Substitutions in a minibinder against a Pokkaliibacter DUF2835 protein

The target is a DUF2835 family protein from Pokkaliibacter.

Target sequence: MFRDGQYGLTTFSIAGEDAVNVVEYRFSLNIPQDELMRMYRGQARFLRVRTDSGIVLQLGVDKLRPLVGHSGIQGRFVLRTDMNNGFISLLRE

Starting minibinder: SDYELRFVVDMVLAETKEEAERKAEEAKREAEKEYPDYEARIEPLDVVVGGKGKYRYSIILYPRPPQ

Here is the predicted structure of the unmutated complex.
């Protein structure tokens, strides 16, 4: 297959630049505030999540900081990485 | 669509499976020393965001059953 590995890719162009290969992972979170305190005390260093596609992934809890709300972290999220698992963005969907 | 929020206290990465397994056993033992009321387990991963290494394991704490 000419394009192995592209079935999970999203390609887009911005302002006349060439397409960028991005891998997207979608998942739900419902982390109450008291569970977030484990992250602040260093007892949980990573988030381990099963995505909608069944992939088990792990990311450092520092990536969650911008998502913290009044009641913890709730909602649907899209993680975008490059082809080498480099972090691009983690945003509320 | 599910997340598992567990005590993920360490992660090991290596370029060979033998090295990764050795690191994982060491990290498991260190975790159980630090948290003696917990069993540490070694769990594989499909993706580590920002991680470099062909072989990847989590170190996750689980409460021990009461006696």
């Amino acid at each position: 297959m000419f394009r192995d590995g592209q079935y999970g890719l999203t390609t887009f162009s911005i302002a006349g630049e060439d397409a960028v290969n991005v891998v997207e992972y979608r998942f739900s979170l419902n982390i109450p505030q008291d569970e977030l305190m484990r992250m602040y005390r260093g007892q949980a260093r990573f988030l381990r999540v099963r995505t909608d596609s069944g992939i088990v992934l792990q990311l450092g809890v520092d990536k969650l900081r911008p998502l913290v709300g009044h009641s913890g972290i709730q909602g649907r999220f899209v993680l975008r990485t490059d082809m080498n698992n480099g972090f691009i963005s983690l945003l509320r969907e | 669509s599910d997340y598992e929020l567990r005590f993920v206290v360490d992660m090991v990465l290596a370029e060979t499976k033998e090295e990764a397994e050795r690191k994982a056993e060491e990290a498991k033992r260190e975790a159980e020393k630090e948290y003696p009321d917990y069993e540490a387990r070694i769990e594989p991963l499909d993706v580590v965001v920002g991680g470099k290494g062909k072989y990847r394991y989590s170190i996750i704490l689980y409460p021990r059953p009461p006696q």

Every structure and outcome here is a computed prediction, with no measured affinity behind it.

Round 1 makes L5->N in the binder's first strand, and predicted binding is greatly improved. The leucine lay against target I31 and E35, whereas the asparagine rests against target R38 and hydrogen bonds to it through its own backbone. Binder Y3 also lets go of target L29 and N30, so the gain may reflect a resettling of this end of the chain. The N5 design becomes the parent sequence.

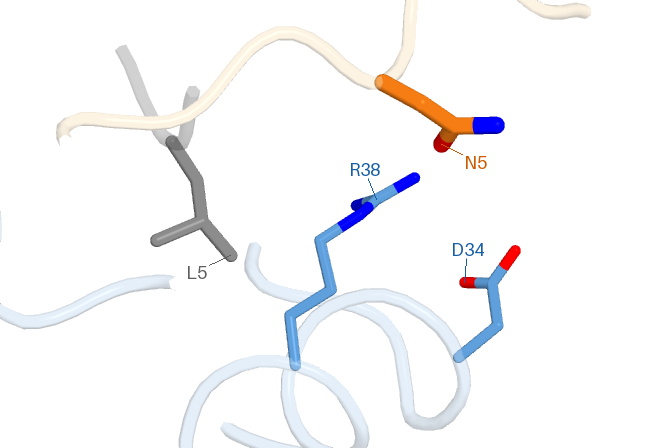
L5->N near target D34 and R38, with the old binder laid onto the new pose, the old side chain gray, the new one orange and target residues blue. The close-ups each come from a single predicted structure, whose polar contacts are dashed; the discussion ignores those that don't recur across predictions.

Round 2 tries V8->Y + E43->Q, and predicted affinity falls sharply. In the parent, V8 shares a backbone hydrogen bond with target R45 and sits against target F46 and R48, while E43 forms a salt bridge with that same R48. The variant cannot be placed with confidence. Crowding by the tyrosine and loss of the charge are both plausible causes, and the parent is kept.

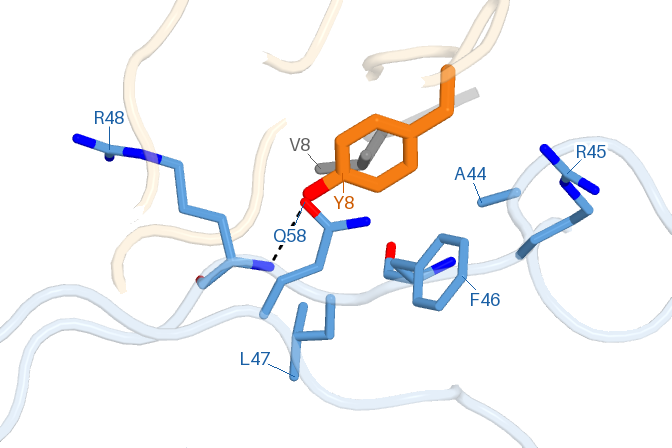
V8->Y, shown with target A44 through R48 and Q58.

With F7->Y in round 3, the design is expected to be a much weaker binder. The phenylalanine touched target R38, Q43 and A44; the tyrosine touches M39 and A44. Binder D10 gains a salt bridge to target R45, but binder V47 loses target I55. Only a hydroxyl has been added, which suggests that the ring's surroundings accommodate it poorly. F7 stays.

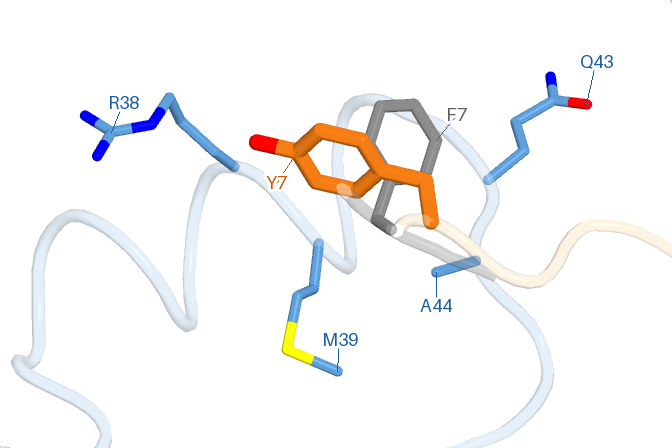
F7->Y beside target R38, M39, Q43 and A44.

Round 4 combines F7->A + E43->D, and the result is far inferior by the score. Alanine only grazes target A44 and F46, and aspartate, one methylene shorter than glutamate, no longer makes the salt bridge to target R48. Binder V47 again loses target I55. Both side chains seem to fall short of their partners, though their costs cannot be separated, and neither is kept.

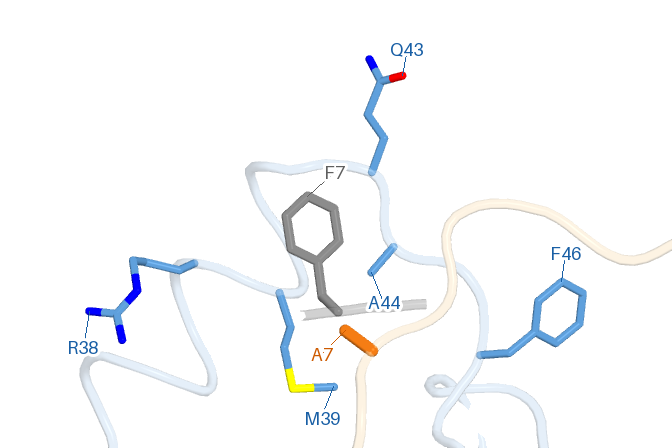
F7->A with target R38, M39, Q43, A44 and F46.

In round 5, V49->A is predicted to bind much more weakly. This binder loop residue keeps its backbone hydrogen bond to target Q58, but where valine met target L59, T81 and F87, alanine meets only L79. The backbone pairing is apparently not enough unless the side chain also covers this largely hydrophobic patch. Valine remains.

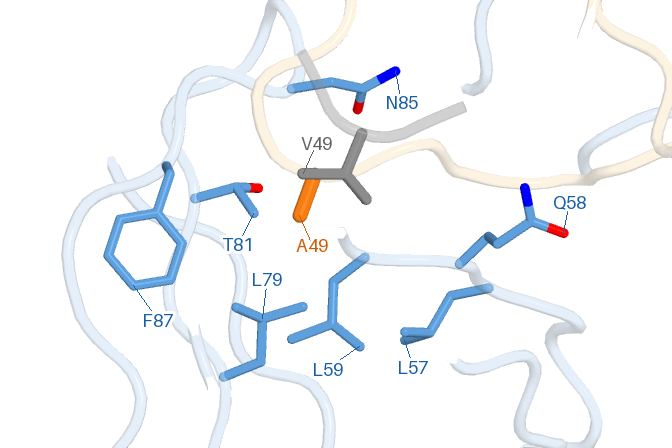
V49->A among target Q58, L59, L79, T81, F87 and their neighbors.

Round 6 introduces E43->F + I60->V, and predicted binding is strongly reduced. Phenylalanine lies against target R48 in place of the salt bridge, and the smaller valine hardly reaches the arginine that isoleucine contacted. Binder P44 and S58 lose their hydrogen bonds to it, and the like charge of binder R6 comes close. The whole arrangement around target R48 seems to unravel, so the parent stands.

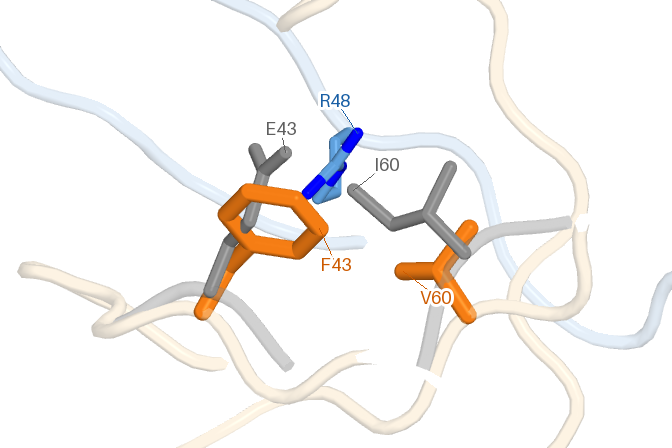
E43->F + I60->V around target R48.

For V47->A + V49->I in round 7, predicted affinity falls. Position 47 retains its backbone hydrogen bonds to target V56 and Q58 but gives up side-chain contact with target I55 and L57. Isoleucine at 49 holds all of valine's contacts and adds target L79. The truncation is the likelier culprit, although isoleucine is not tested alone. Both are dropped.

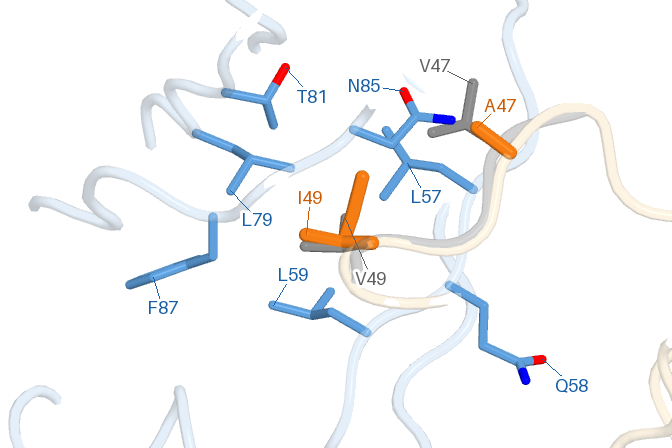
V49->I + V47->A with target L57, Q58, L59, L79 and F87 among the residues drawn.

Round 8 makes N5->R, leaving predicted binding essentially unchanged. Arginine keeps the backbone hydrogen bond to target R38 and adds salt bridges to target D34 and E35, while binder D10 pairs with target R45. Against that, binder R6 sits near the like-charged target R48. Exposed salt bridges often repay little more than the cost of shedding water, which may explain the tie. N5 is retained.

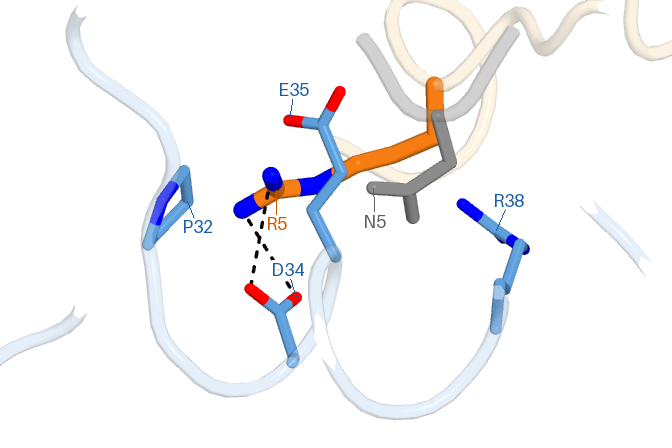
N5->R next to target P32, D34, E35 and R38.

Round 9 brings V49->L + G51->Q, and a much weaker binder is expected. Leucine still pairs with the backbone of target Q58 and touches target L59 and F87, but exchanges T81 for K63. Position 51, formerly just brushing target N85, now hydrogen bonds to it through the backbone, and binder K52 bonds to the backbone of target M83. These contacts do not readily explain so large a loss, though leucine's shape may fit less well. The parent is unchanged.

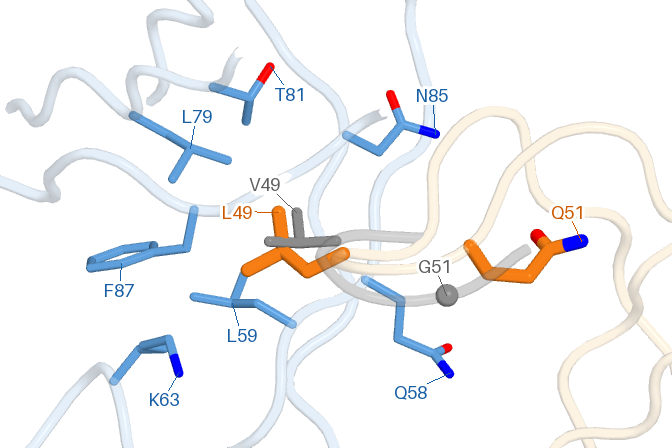
V49->L + G51->Q with target Q58, L59, K63, N85, F87 and nearby residues.

In round 10, M11->Q + V48->A is predicted to bind more tightly. Glutamine preserves methionine's contact with target F46, and its amide adds a hydrogen bond to target Q58. Position 48 only skims target Q58 and N85 with either side chain, but nearby binder L45 gains contact with target V56, and binder V49 with Q58. The new bond or a better-seated loop could be responsible. Both substitutions enter the parent sequence.

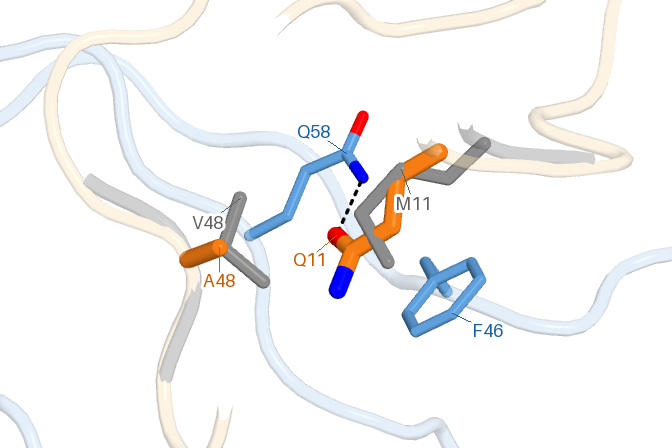
M11->Q + V48->A with target F46 and Q58.

Round 11 tests Q11->A + L45->I, and the two designs are about level by the score. Alanine still touches target F46 but cannot hydrogen bond to target Q58. Isoleucine keeps only Q58 of leucine's contacts with target V56, L57 and Q58, while binder V49 picks up L57. Unless the substitutions offset each other, the glutamine's hydrogen bond is dispensable, which cautions against crediting it for the previous gain. Q11 and L45 stay.

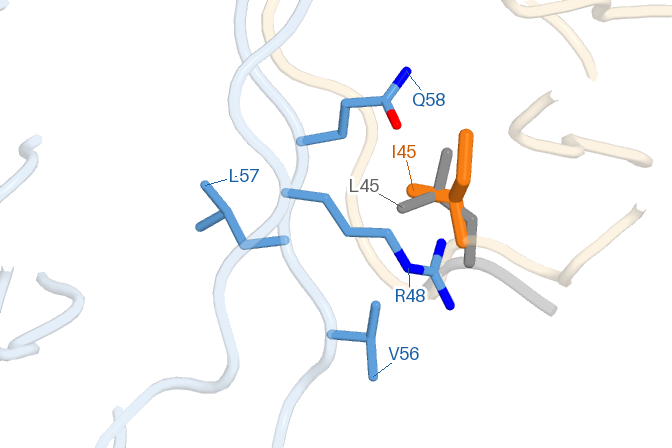
L45->I beside target R48, V56, L57 and Q58.

With F7->L + K52->G in round 12, predicted binding is reduced. Leucine makes only glancing contact with target Q43 and A44, where the phenylalanine ring had rested. Lysine was scarcely in touch with target N84, and glycine has no persistent contact. The missing ring is the more obvious explanation, though glycine could also loosen the loop. Neither is carried forward.

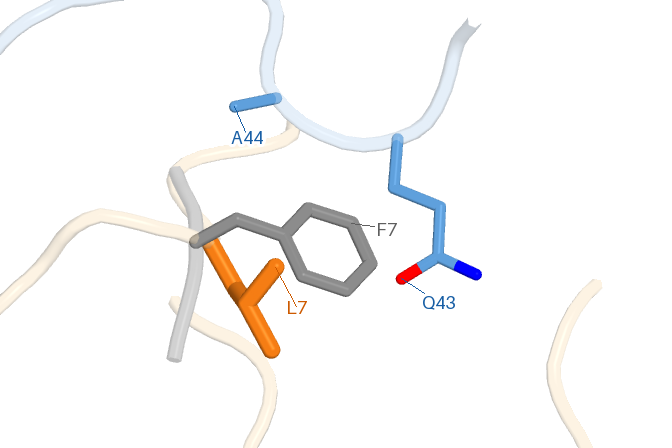
F7->L near target Q43 and A44.

Round 13 makes V8->W + L45->W, and the design is far inferior by the score, with no reliable placement on the target. V8 had lain against target F46 and R48, and L45 along target V56 to Q58. Both sit beside backbone pairings between the chains, which a bulky indole could pry apart. This agrees with round 2, but neither round isolates position 8. The parent is kept.

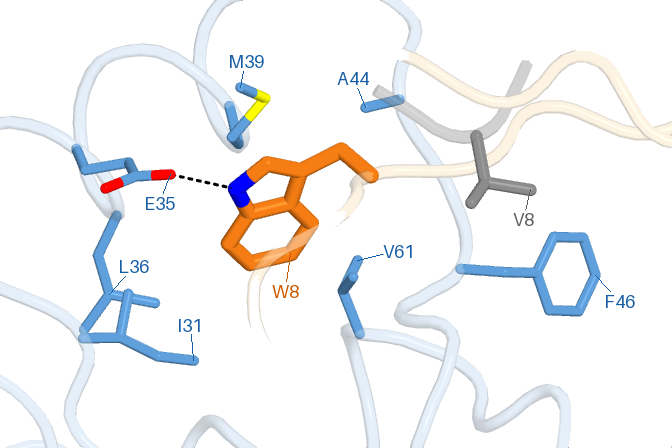
V8->W, drawn with target I31, E35, L36, M39, A44, F46 and V61.

For P44->L + V49->D in round 14, predicted affinity falls steeply. The binder adopts a different pose in which neither position holds a lasting contact. Gone are the proline's backbone hydrogen bond to target R48 and the valine's hold on target Q58, L59, T81 and F87. Burying a carboxylate on that patch would be costly, and removing proline may also reshape the binder. Both are discarded.

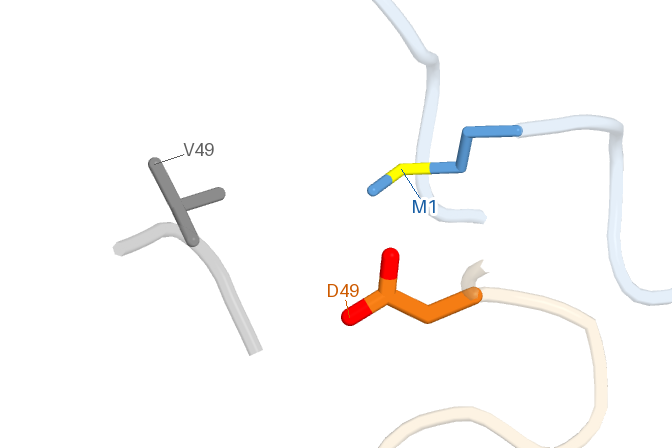
V49->D with target M1, the old binder laid onto the new pose.

Round 15 pairs Y35->N + G51->H, and a stronger binder is expected. Tyrosine had no stable contact, whereas asparagine hydrogen bonds to target Q43. Histidine, like glycine, only brushes target N84 and N85. The binder's first strand also resettles: N5 now touches target V49 and bonds to the backbone of target S28 and R50, and F7 leaves target Q43 for a mostly hydrophobic pocket. That burial may contribute, though the contacts do not show which substitution causes it. This becomes the parent sequence.

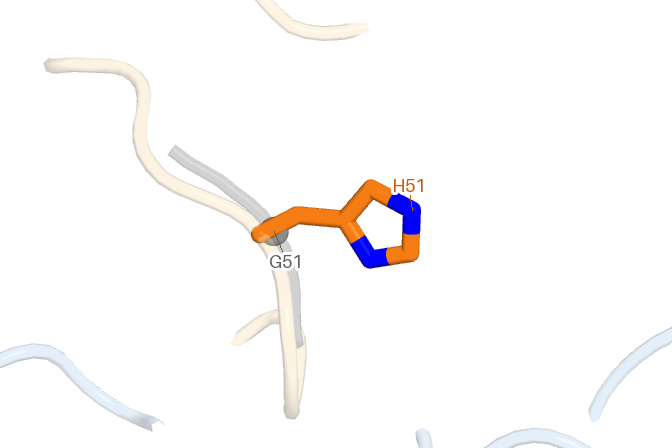
G51->H, with no target residue close enough to be drawn.

In round 16, R6->W + F7->L is predicted to bind more weakly. Position 6 loses its backbone hydrogen bond to target R48. Phenylalanine was enclosed by target I31, E35, M39, A44, L47, V61 and L64, while leucine lies out by R38 and Q43. Binder N5 loses its recently gained contacts, and binder Y3 moves against target I31 and L47. The strand appears to slip from its seat, and the parent is retained.

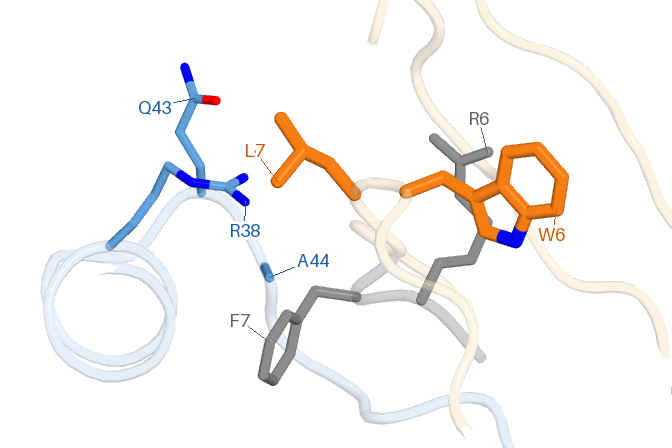
F7->L + R6->W with target R38, Q43 and A44, the old binder laid onto the new pose.

The best design overall is that of round 15, which carries L5->N + M11->Q + Y35->N + V48->A + G51->H and is predicted to bind far more tightly than the start.

Final sequence: SDYENRFVVDQVLAETKEEAERKAEEAKREAEKENPDYEARIEPLDVAVGHKGKYRYSIILYPRPPQ

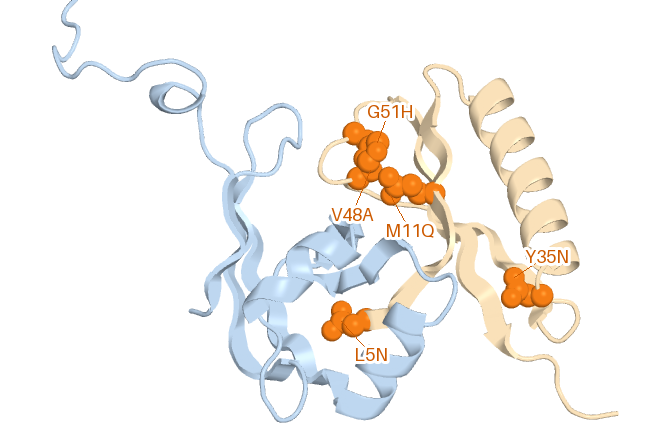
The final complex, with the target pale blue, the binder pale orange and the side chains that differ from the start as orange spheres.

The predictions favor a binder that makes backbone hydrogen bonds along two stretches of this target: binder positions 4 to 8 with target R45 to R50, and binder positions 46 to 50 with target V56, Q58 and N85. The clearest side-chain preferences are phenylalanine at binder position 7, in the pocket lined by target I31, M39, L47, V61 and L64, and valine at 49, against target L59 and F87. Even tyrosine at 7 or alanine at 49 is costly alone. Compact hydrophobic residues at 8, 45 and 47 also seem preferred, on evidence from paired substitutions.

Around target R48, the favored designs keep binder P44, S58 and I60, as well as E43, although its salt bridge is not seen in the final model. Position 5 does better with polar asparagine or arginine than with leucine, position 11 appears tolerant, and N35, A48 and H51 are supported only as members of pairs. The predictions argue against bulky aromatics beside the backbone pairings, trimming the hydrophobic anchors, a charge at 49, and assuming that extra salt bridges will strengthen binding.